Biochemist: The target is the bacterial ribonuclease VapC: MLHMLDTDTASYLIKGKSLAIEAKLAALAPSAVCVSVMTRAELQYGLKRLPADHRLHLAVRQFLKIVRILPWDTDAADWYAEIRHQLVSTGQPIGEMDMMIAAHALSAGAVLVTNNSRHYERIEAPLILENWA

The starting antibody Fv, numbered sequentially along each chain, is: VH: EVQLVQSGAEVKKPGESLKISCKGSGYSFLNVWIGWVRQMPGKGLEWMGMINPDDSDTYYSEKFKVQVTISADKSISTAYLQWSSLKASDTAMYYCARGLERSNPGPHYWGQGTLVTVSS VL: DIVMTQTPLSLSVTPGQPASISCRSSQSVLVDDEDEGLHWYLQKPGQSPQLLIYEASNRASGVPDRFSGSGSGTDFTLKISRVEAEDVGVYYCMQSAYIPLTFGQGTKVEIK

A model of the two together, with the target as the first chain:
Amino acid sequence: MLHMLDTDTASYLIKGKSLAIEAKLAALAPSAVCVSVMTRAELQYGLKRLPADHRLHLAVRQFLKIVRILPWDTDAADWYAEIRHQLVSTGQPIGEMDMMIAAHALSAGAVLVTNNSRHYERIEAPLILENWA
Amino acid sequence: EVQLVQSGAEVKKPGESLKISCKGSGYSFLNVWIGWVRQMPGKGLEWMGMINPDDSDTYYSEKFKVQVTISADKSISTAYLQWSSLKASDTAMYYCARGLERSNPGPHYWGQGTLVTVSS
Amino acid sequence: DIVMTQTPLSLSVTPGQPASISCRSSQSVLVDDEDEGLHWYLQKPGQSPQLLIYEASNRASGVPDRFSGSGSGTDFTLKISRVEAEDVGVYYCMQSAYIPLTFGQGTKVEIK
């Protein structure tokens, strides 16, 4: 079963903030864990505010080197349109990047790993959620 | 239990080469930083550099980057500190240390130290 | 490189009395909005350094609660509420927010 980490979960892992996340990751084959390219974009943007010698450049670079990064594809785009239409129509908006990442998990057939399940539970599409925290 | 065991004390002459080792146990050798710290006789601690043994990604203090080579062999959970040509000024205690976690290379667990004496 | 400056460089303390060591960095060692890349070590005579406090205020495993750390940004303090004979040695602050990692000069603590 493929597991896609959302950006917050990836950030916690990068910063070493959760033994529970580390334990879950250690129990899975490396091929069973991924992030969306949208998560890569968010992490790289977060680094733009830091001096080049700040250790977080190092931590993020190492994570992005070893994690499987999936490109956002046309199936993700179709799921995104479905998700956005549903959330706007029901007055339950979530962030733009959150919608893109959720759509990506659906298109990849992945479990979305997040510590913000209430956020993603608004999505009617058959998104499978886990919380590793 | 995390342990770092360093190779034994060395007495060398100027111009000789040397490679000292730091063997880790009780933890995953992957996704951690192994650092090297120098302490000259009667002096404070100096960070020399560090390596991630998983991919051999290596960083040096500017002072040491042409003086020493840091390397690792992950198959035997061992990091190394190496000189191609020792000087008397290299006489010091050398510690290895495992970082706090993969995102924080600050020393957590320390080896027992390797005393290197270089004298003519 | 980040310069770490400790004061005092030497401290002589009556047993049972408090002690305080200051560490100042040449720039902020804040790693993210929540964590300080600042750590404290004790090197007892003839021993390897040992971690006392990590990320400014967290005691390492097995460290007595008479040791506490505080501060943020550029100014940090290590306090020993009641100094004991086993606390003698050299205390170092160290930053890991920026590469290269850098130590303070050390503070020698003695019992008088």
């Amino acid at each position: 079963m493929l597991h896609m980490l959302d950006t917050d979960t990836a950030s916690y892992l990068i910063k070493g903030k959760s033994l529970a996340i580390e334990a879950k990751l250690a129990a899975l084959a490396p091929s069973a864990v991924c992030v969306s390219v949208m998560t890569r974009a968010e992490l790289q943007y977060g680094l733009k505010r830091l001096p080049a010698d700040h250790r977080l450049h190092l931590a993020v670079r190492q994570f992005l080197k070893i994690v499987r990064i999936l490109p956002w594809d046309t199936d993700a785009a179709d799921w995104y349109a479905e998700i956005r239409h549903q959330l706007v129509s029901t007055g339950q908006p979530i962030g733009e990047m959150d919608m893109m990442i959720a759509a990506h998990a659906l298109s990849a057939g992945a479990v979305l790993v997040t510590n913000n399940s209430r956020h993603y539970e608004r999505i009617e599409a058959p998104l499978i959620l886990e919380n590793w925290a | 239990e995390v342990q770092l065991v360093q190779s034994g004390a060395e007495v060398k002459k100027p111009g000789e080469s040397l490679k000292i080792s730091c063997k880790g146990s009780g933890y995953s050798f992957l996704n951690v930083w192994i650092g090297w710290v120098r302490q000259m006789p009667g002096k404070g601690l100096e960070w020399m550099g560090m390596i991630n043994p998983d991919d051999s990604d290596t960083y040096y203090s500017e002072k040491f980057k042409v003086q020493v080579t840091i390397s690792a062999d992950k198959s035997i959970s061992t990091a190394y500190l190496q000189w191609s040509s020792l000087k008397a000024s290299d006489t010091a205690m050398y510690y290895c240390a495992r970082g706090l976690e993969r995102s924080n290379p600050g020393p957590h667990y320390w080896g027992q130290g390797t005393l290197v004496t270089v004298s003519s | 490189d980040i310069v770490m400056t400790q004061t005092p460089l030497s401290l002589s303390v009556t047993p049972g009395q408090p002690a305080s060591i200051s560490c100042r960095s040449s720039q902020s060692v804040l790693v993210d909005d929540e964590d300080e890349g600042l750590h404290w070590y004790l090197q007892k005579p003839g021993q390897s350094p040992q971690l006392l406090i990590y990320e400014a205020s967290n005691r390492a495993s097995g460290v007595p609660d008479r040791f506490s750390g505080s501060g943020s940004g550029t100014d940090f303090t290590l306090k020993i509420s009641r100094v004991e004979a086993e606390d003698v040695g050299v205390y170092y602050c160290m930053q890991s927010a920026y590469i290269p990692l850098t130590f303070g000069q050390g503070t020698k603590v003695e019992i008088k």

Structural biologist: All structures and binding outcomes here are computed predictions, not measurements.

Biochemist: What are asparagine in place of VH Asp55 and glycine in place of VH Asp57 likely to do to binding?

Structural biologist: Likely diminish it greatly. VH Asp55 forms a salt bridge with target Lys65, which VH Asp57 grazes. The candidate has no reliable pose, but losing negative charge beside that lysine plausibly hurts.

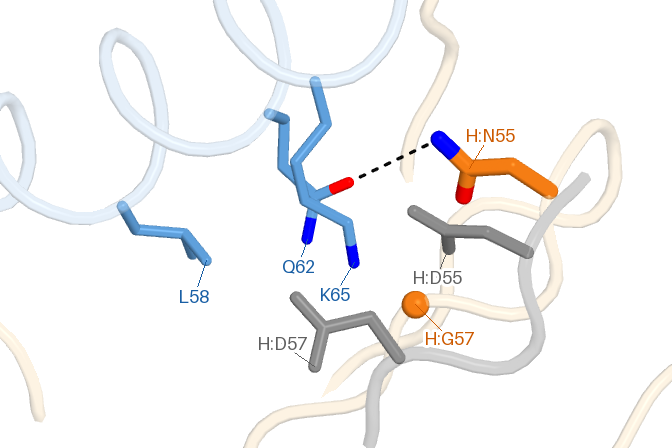
Asparagine and glycine in place of VH Asp55 and Asp57 near Leu58, Gln62 and Lys65, with old side chains gray, new ones orange and target residues blue. The close-ups each come from a single predicted structure, whose polar contacts are dashed; the text counts only contacts that most of the models share.

Biochemist: Does binding rise with leucine in place of VH Pro53 and histidine in place of VL Tyr98?

Structural biologist: No, predicted binding stays flat. VH position 53 makes no lasting contact either way. The histidine gives up tyrosine's packing against target Pro51 and His54 but hydrogen-bonds to Asp53, perhaps compensating.

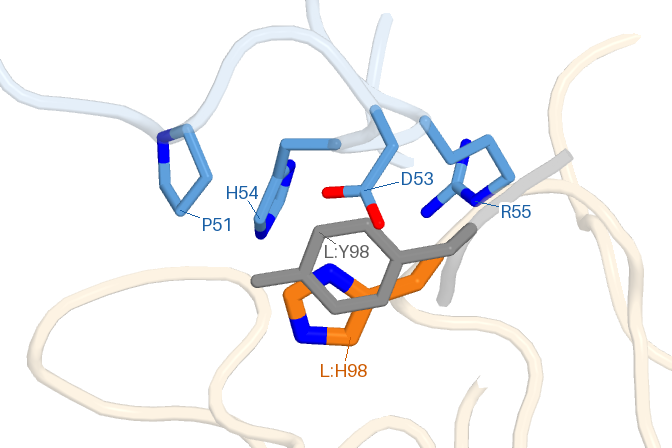
Histidine in place of VL Tyr98, near target Pro51, Asp53 and His54.

Biochemist: Is tryptophan in place of VL Ala97 an upgrade or a downgrade?

Structural biologist: A large predicted downgrade. The alanine's backbone hydrogen-bonds to that of target Arg55. No dependable pose emerges, so I can only infer that a bulky ring obstructs this close approach.

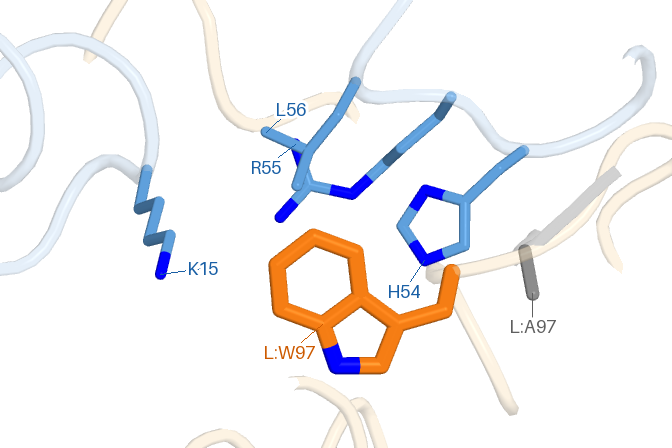
Tryptophan in place of VL Ala97, near target His54, Arg55 and Leu56.

Biochemist: What should leucine in place of VH Pro105 and proline in place of VL Ile99 do to binding?

Structural biologist: Likely weaken it sharply, leaving no trustworthy pose. VH Pro105 only brushes target Arg55, whereas VL Ile99 touches target Leu58 and bonds to Asp53's backbone. Proline lacks an amide hydrogen and could break that bond, though either substitution may be responsible.

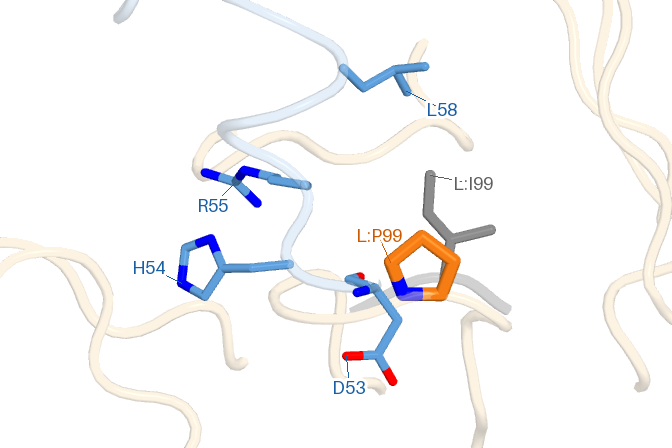
Proline in place of VL Ile99, laid onto the earlier pose near target Asp53 and Leu58.

Biochemist: Does binding rise with asparagine in place of VH Trp33 and valine in place of VL Ile99?

Structural biologist: No, it is predicted to fall, and the pose is uncertain. Both original residues rest against target Leu58, and the tryptophan also against Gln62. Shrinking both probably removes useful nonpolar surface.

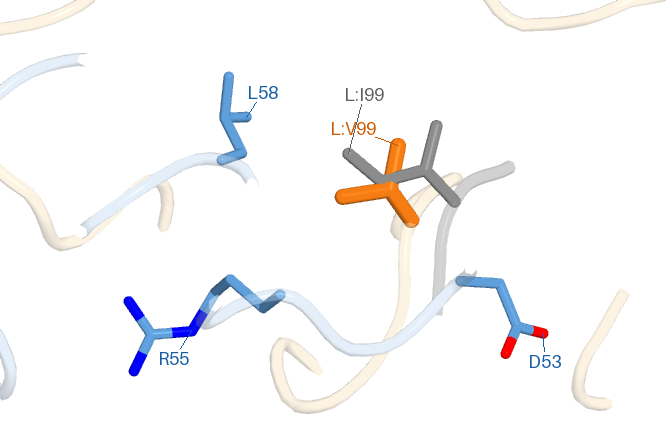
Valine in place of VL Ile99, near target Asp53, Arg55 and Leu58.

Biochemist: Is glycine in place of VH Ser103 an upgrade or a downgrade?

Structural biologist: Neither; a sideways move in the prediction. Serine hydrogen-bonds with target Ile14, Lys15 and Arg55, while glycine merely skims the surface, so those bonds appear dispensable. The starting Fv remains the best design so far.

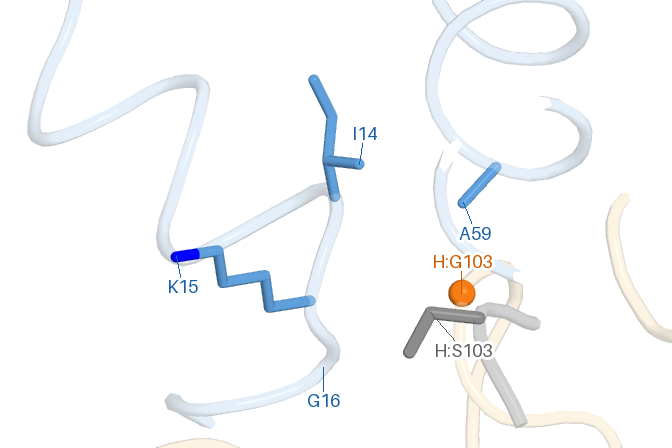
Glycine in place of VH Ser103, near target Ile14, Lys15 and Ala59.

Biochemist: What are leucine in place of VH Glu101 and aspartate in place of VH Gly106 likely to do?

Structural biologist: Likely enhance binding. Leucine keeps glutamate's contact with target Gly16 and adds hydrophobic Leu19. Aspartate forms a salt bridge with target Arg55 where glycine has no stable contact, although VH Asn104 lets go of that arginine. Either could explain the gain, and both carry forward.

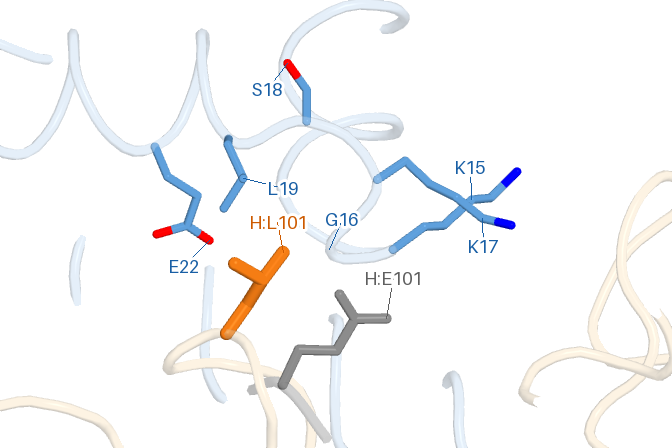
Leucine in place of VH Glu101, near target Gly16 and Leu19.

Biochemist: Does binding rise with tyrosine in place of VH Ser103 and lysine in place of VL Ala97?

Structural biologist: No, modelled binding stays level. The serine now makes only glancing contacts, while tyrosine reaches target Leu13, Ile14, Gln62, Phe63 and Ile66. The flexible lysine keeps the backbone bond to target Arg55 and touches His54. However, VL Val31 loses its contacts, possibly offsetting these gains.

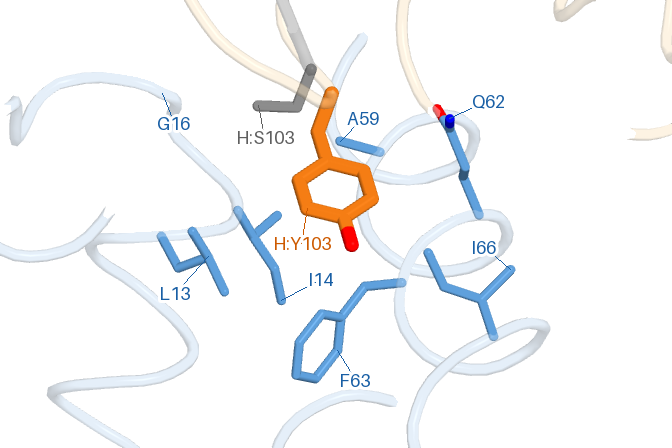
Tyrosine in place of VH Ser103, near target Leu13, Phe63 and Ile66.

Biochemist: Is leucine in place of VL Tyr98 an upgrade or a downgrade?

Structural biologist: A predicted downgrade. Leucine still meets target Asp53 and His54 but loses Pro51. Unlike histidine, it offers no hydrogen bond in exchange, which may explain the difference.

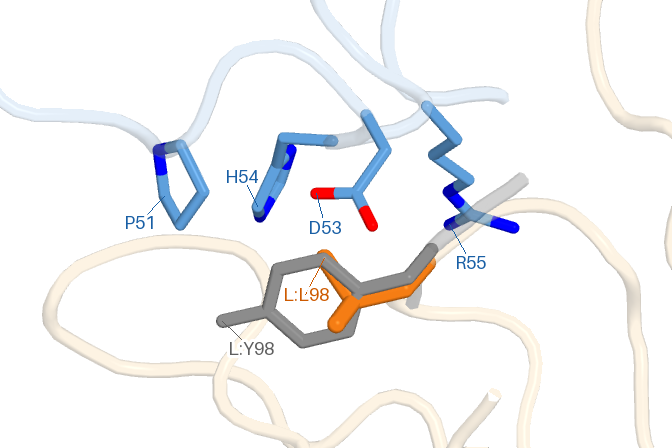
Leucine in place of VL Tyr98, near target Pro51, Asp53 and His54.

Biochemist: What's leucine in place of VH Phe29 likely to do to binding?

Structural biologist: Likely nothing. Neither side chain consistently reaches the target in this pose, and the substitution is not kept.

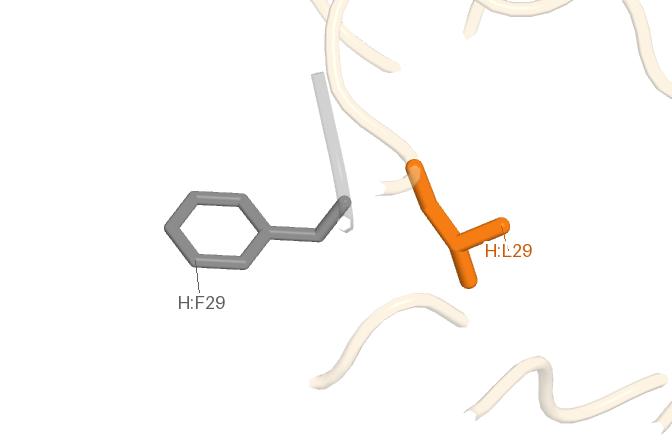
Leucine in place of VH Phe29, with no target residue close enough to draw.

Biochemist: Does binding rise with phenylalanine in place of both VH Tyr59 and VL Leu30?

Structural biologist: No, computed binding stays flat. The VH ring still lies against target Leu58 but, lacking a hydroxyl, loses its hydrogen bond to Arg61. VL position 30 goes from brushing target His54 to bonding it through the backbone, perhaps an even trade.

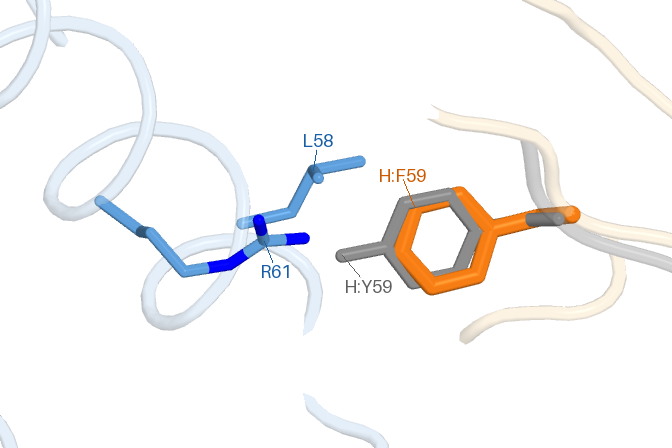
Phenylalanine in place of VH Tyr59, near target Leu58 and Arg61.

Biochemist: Is leucine in place of VH Phe29, with tyrosine in place of VH Trp33, an upgrade or a downgrade?

Structural biologist: A predicted upgrade, and both join the best design so far. The leucine, now grazing target Ile66, is neutral alone, which implicates the tyrosine or the pairing. Like tryptophan, tyrosine contacts target Leu58 and hydrogen-bonds to Gln62, so its own contacts don't explain the gain. The pose shifts, however: VH Asn52 bonds to target Gln62, VH Leu101 leaves target Gly16 and Leu19 for Arg55, and VH Asp57 loses a salt bridge to target Lys65.

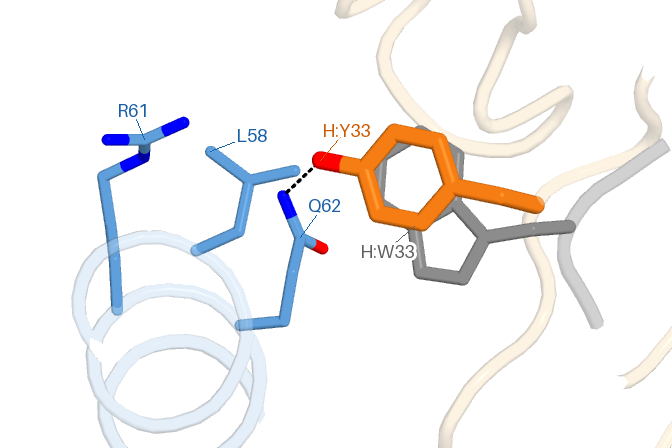
Tyrosine in place of VH Trp33, near target Leu58, Arg61 and Gln62.

Biochemist: What should tryptophan in place of VH Tyr59 and arginine in place of VL Tyr98 do to binding?

Structural biologist: Likely nothing. Tryptophan retains target Leu58 but drops the Arg61 bond. Arginine keeps target Pro51, loses His54 and adds a salt bridge to Asp53, so gains and losses may cancel.

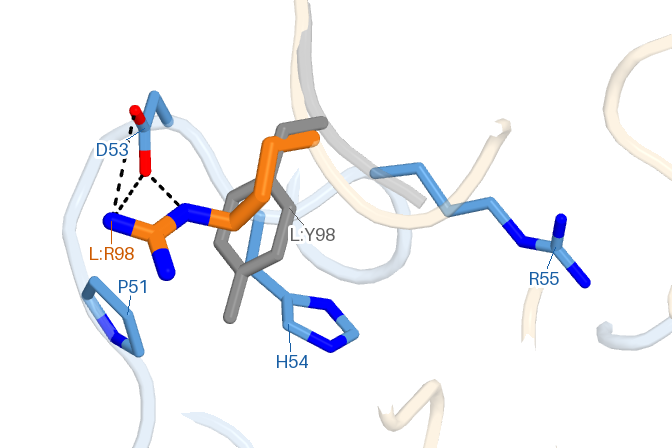
Arginine in place of VL Tyr98, near target Pro51, Asp53 and His54.

Biochemist: Does binding rise with alanine in place of VL Val31?

Structural biologist: Yes, predicted binding rises, and the alanine stays. Valine lies against target Arg55 and Leu56, its backbone bonding to His54; alanine's backbone bonds to Arg55 instead. VL Asp33 gains a salt bridge to target Lys15 and VH Val32 meets target Gln62, while VH Ser103 and Asn104 lose contacts. The smaller side chain may let its acidic loop settle more favorably.

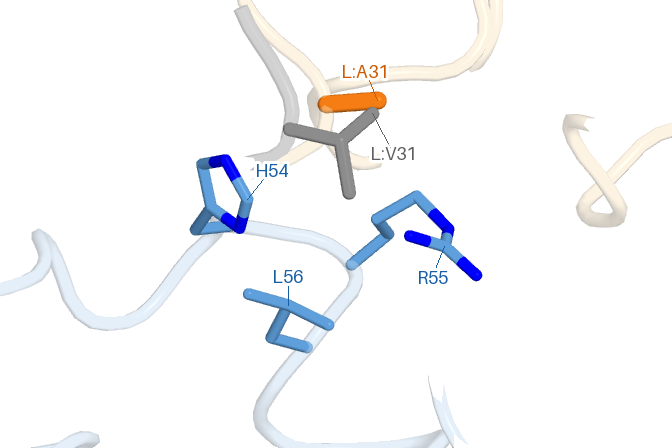
Alanine in place of VL Val31, near target His54, Arg55 and Leu56.

Biochemist: Which design is best overall?

Structural biologist: The one carrying VH Leu29, Tyr33, Leu101 and Asp106 with VL Ala31. It has a confidently modelled interface and is predicted to bind far better than the start: VH: EVQLVQSGAEVKKPGESLKISCKGSGYSLLNVYIGWVRQMPGKGLEWMGMINPDDSDTYYSEKFKVQVTISADKSISTAYLQWSSLKASDTAMYYCARGLLRSNPDPHYWGQGTLVTVSS VL: DIVMTQTPLSLSVTPGQPASISCRSSQSVLADDEDEGLHWYLQKPGQSPQLLIYEASNRASGVPDRFSGSGSGTDFTLKISRVEAEDVGVYYCMQSAYIPLTFGQGTKVEIK

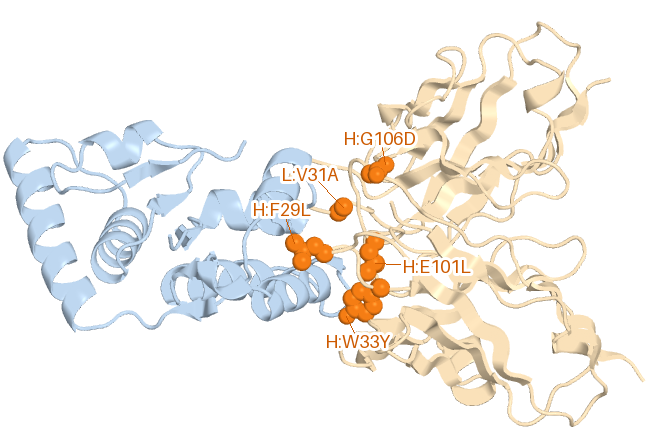
The final complex, with the target pale blue, the binder pale orange and substituted side chains as orange spheres.

Biochemist: What does this target want from a binder?

Structural biologist: The predictions favor backbone hydrogen bonds from VL positions 30, 31, 97 and 99 and VH Leu101 to target Asp53, His54 and Arg55. VL position 31 prefers small alanine, and VL position 98 suits tyrosine or apparently a polar partner for target Asp53.

They favor aromatics at VH positions 33 and 59, against target Gln62 and Leu58. In the final pose, VH Leu29 and Leu30 cover the target's hydrophobic Leu13, Leu25, Phe63 and Ile66. Charges are complementary too: acidic VL residues 32 to 35 face target Lys15 and Lys17, VH Asp55 and Asp57 meet target Lys65 and Arg61, and VH Arg102 pairs with target Glu22.

They disfavor tryptophan at VL position 97 and leucine at VL position 98. On evidence from paired substitutions only, they also discourage removing the acids at VH positions 55 and 57, asparagine at VH position 33, leucine at VH position 105, and proline or valine at VL position 99.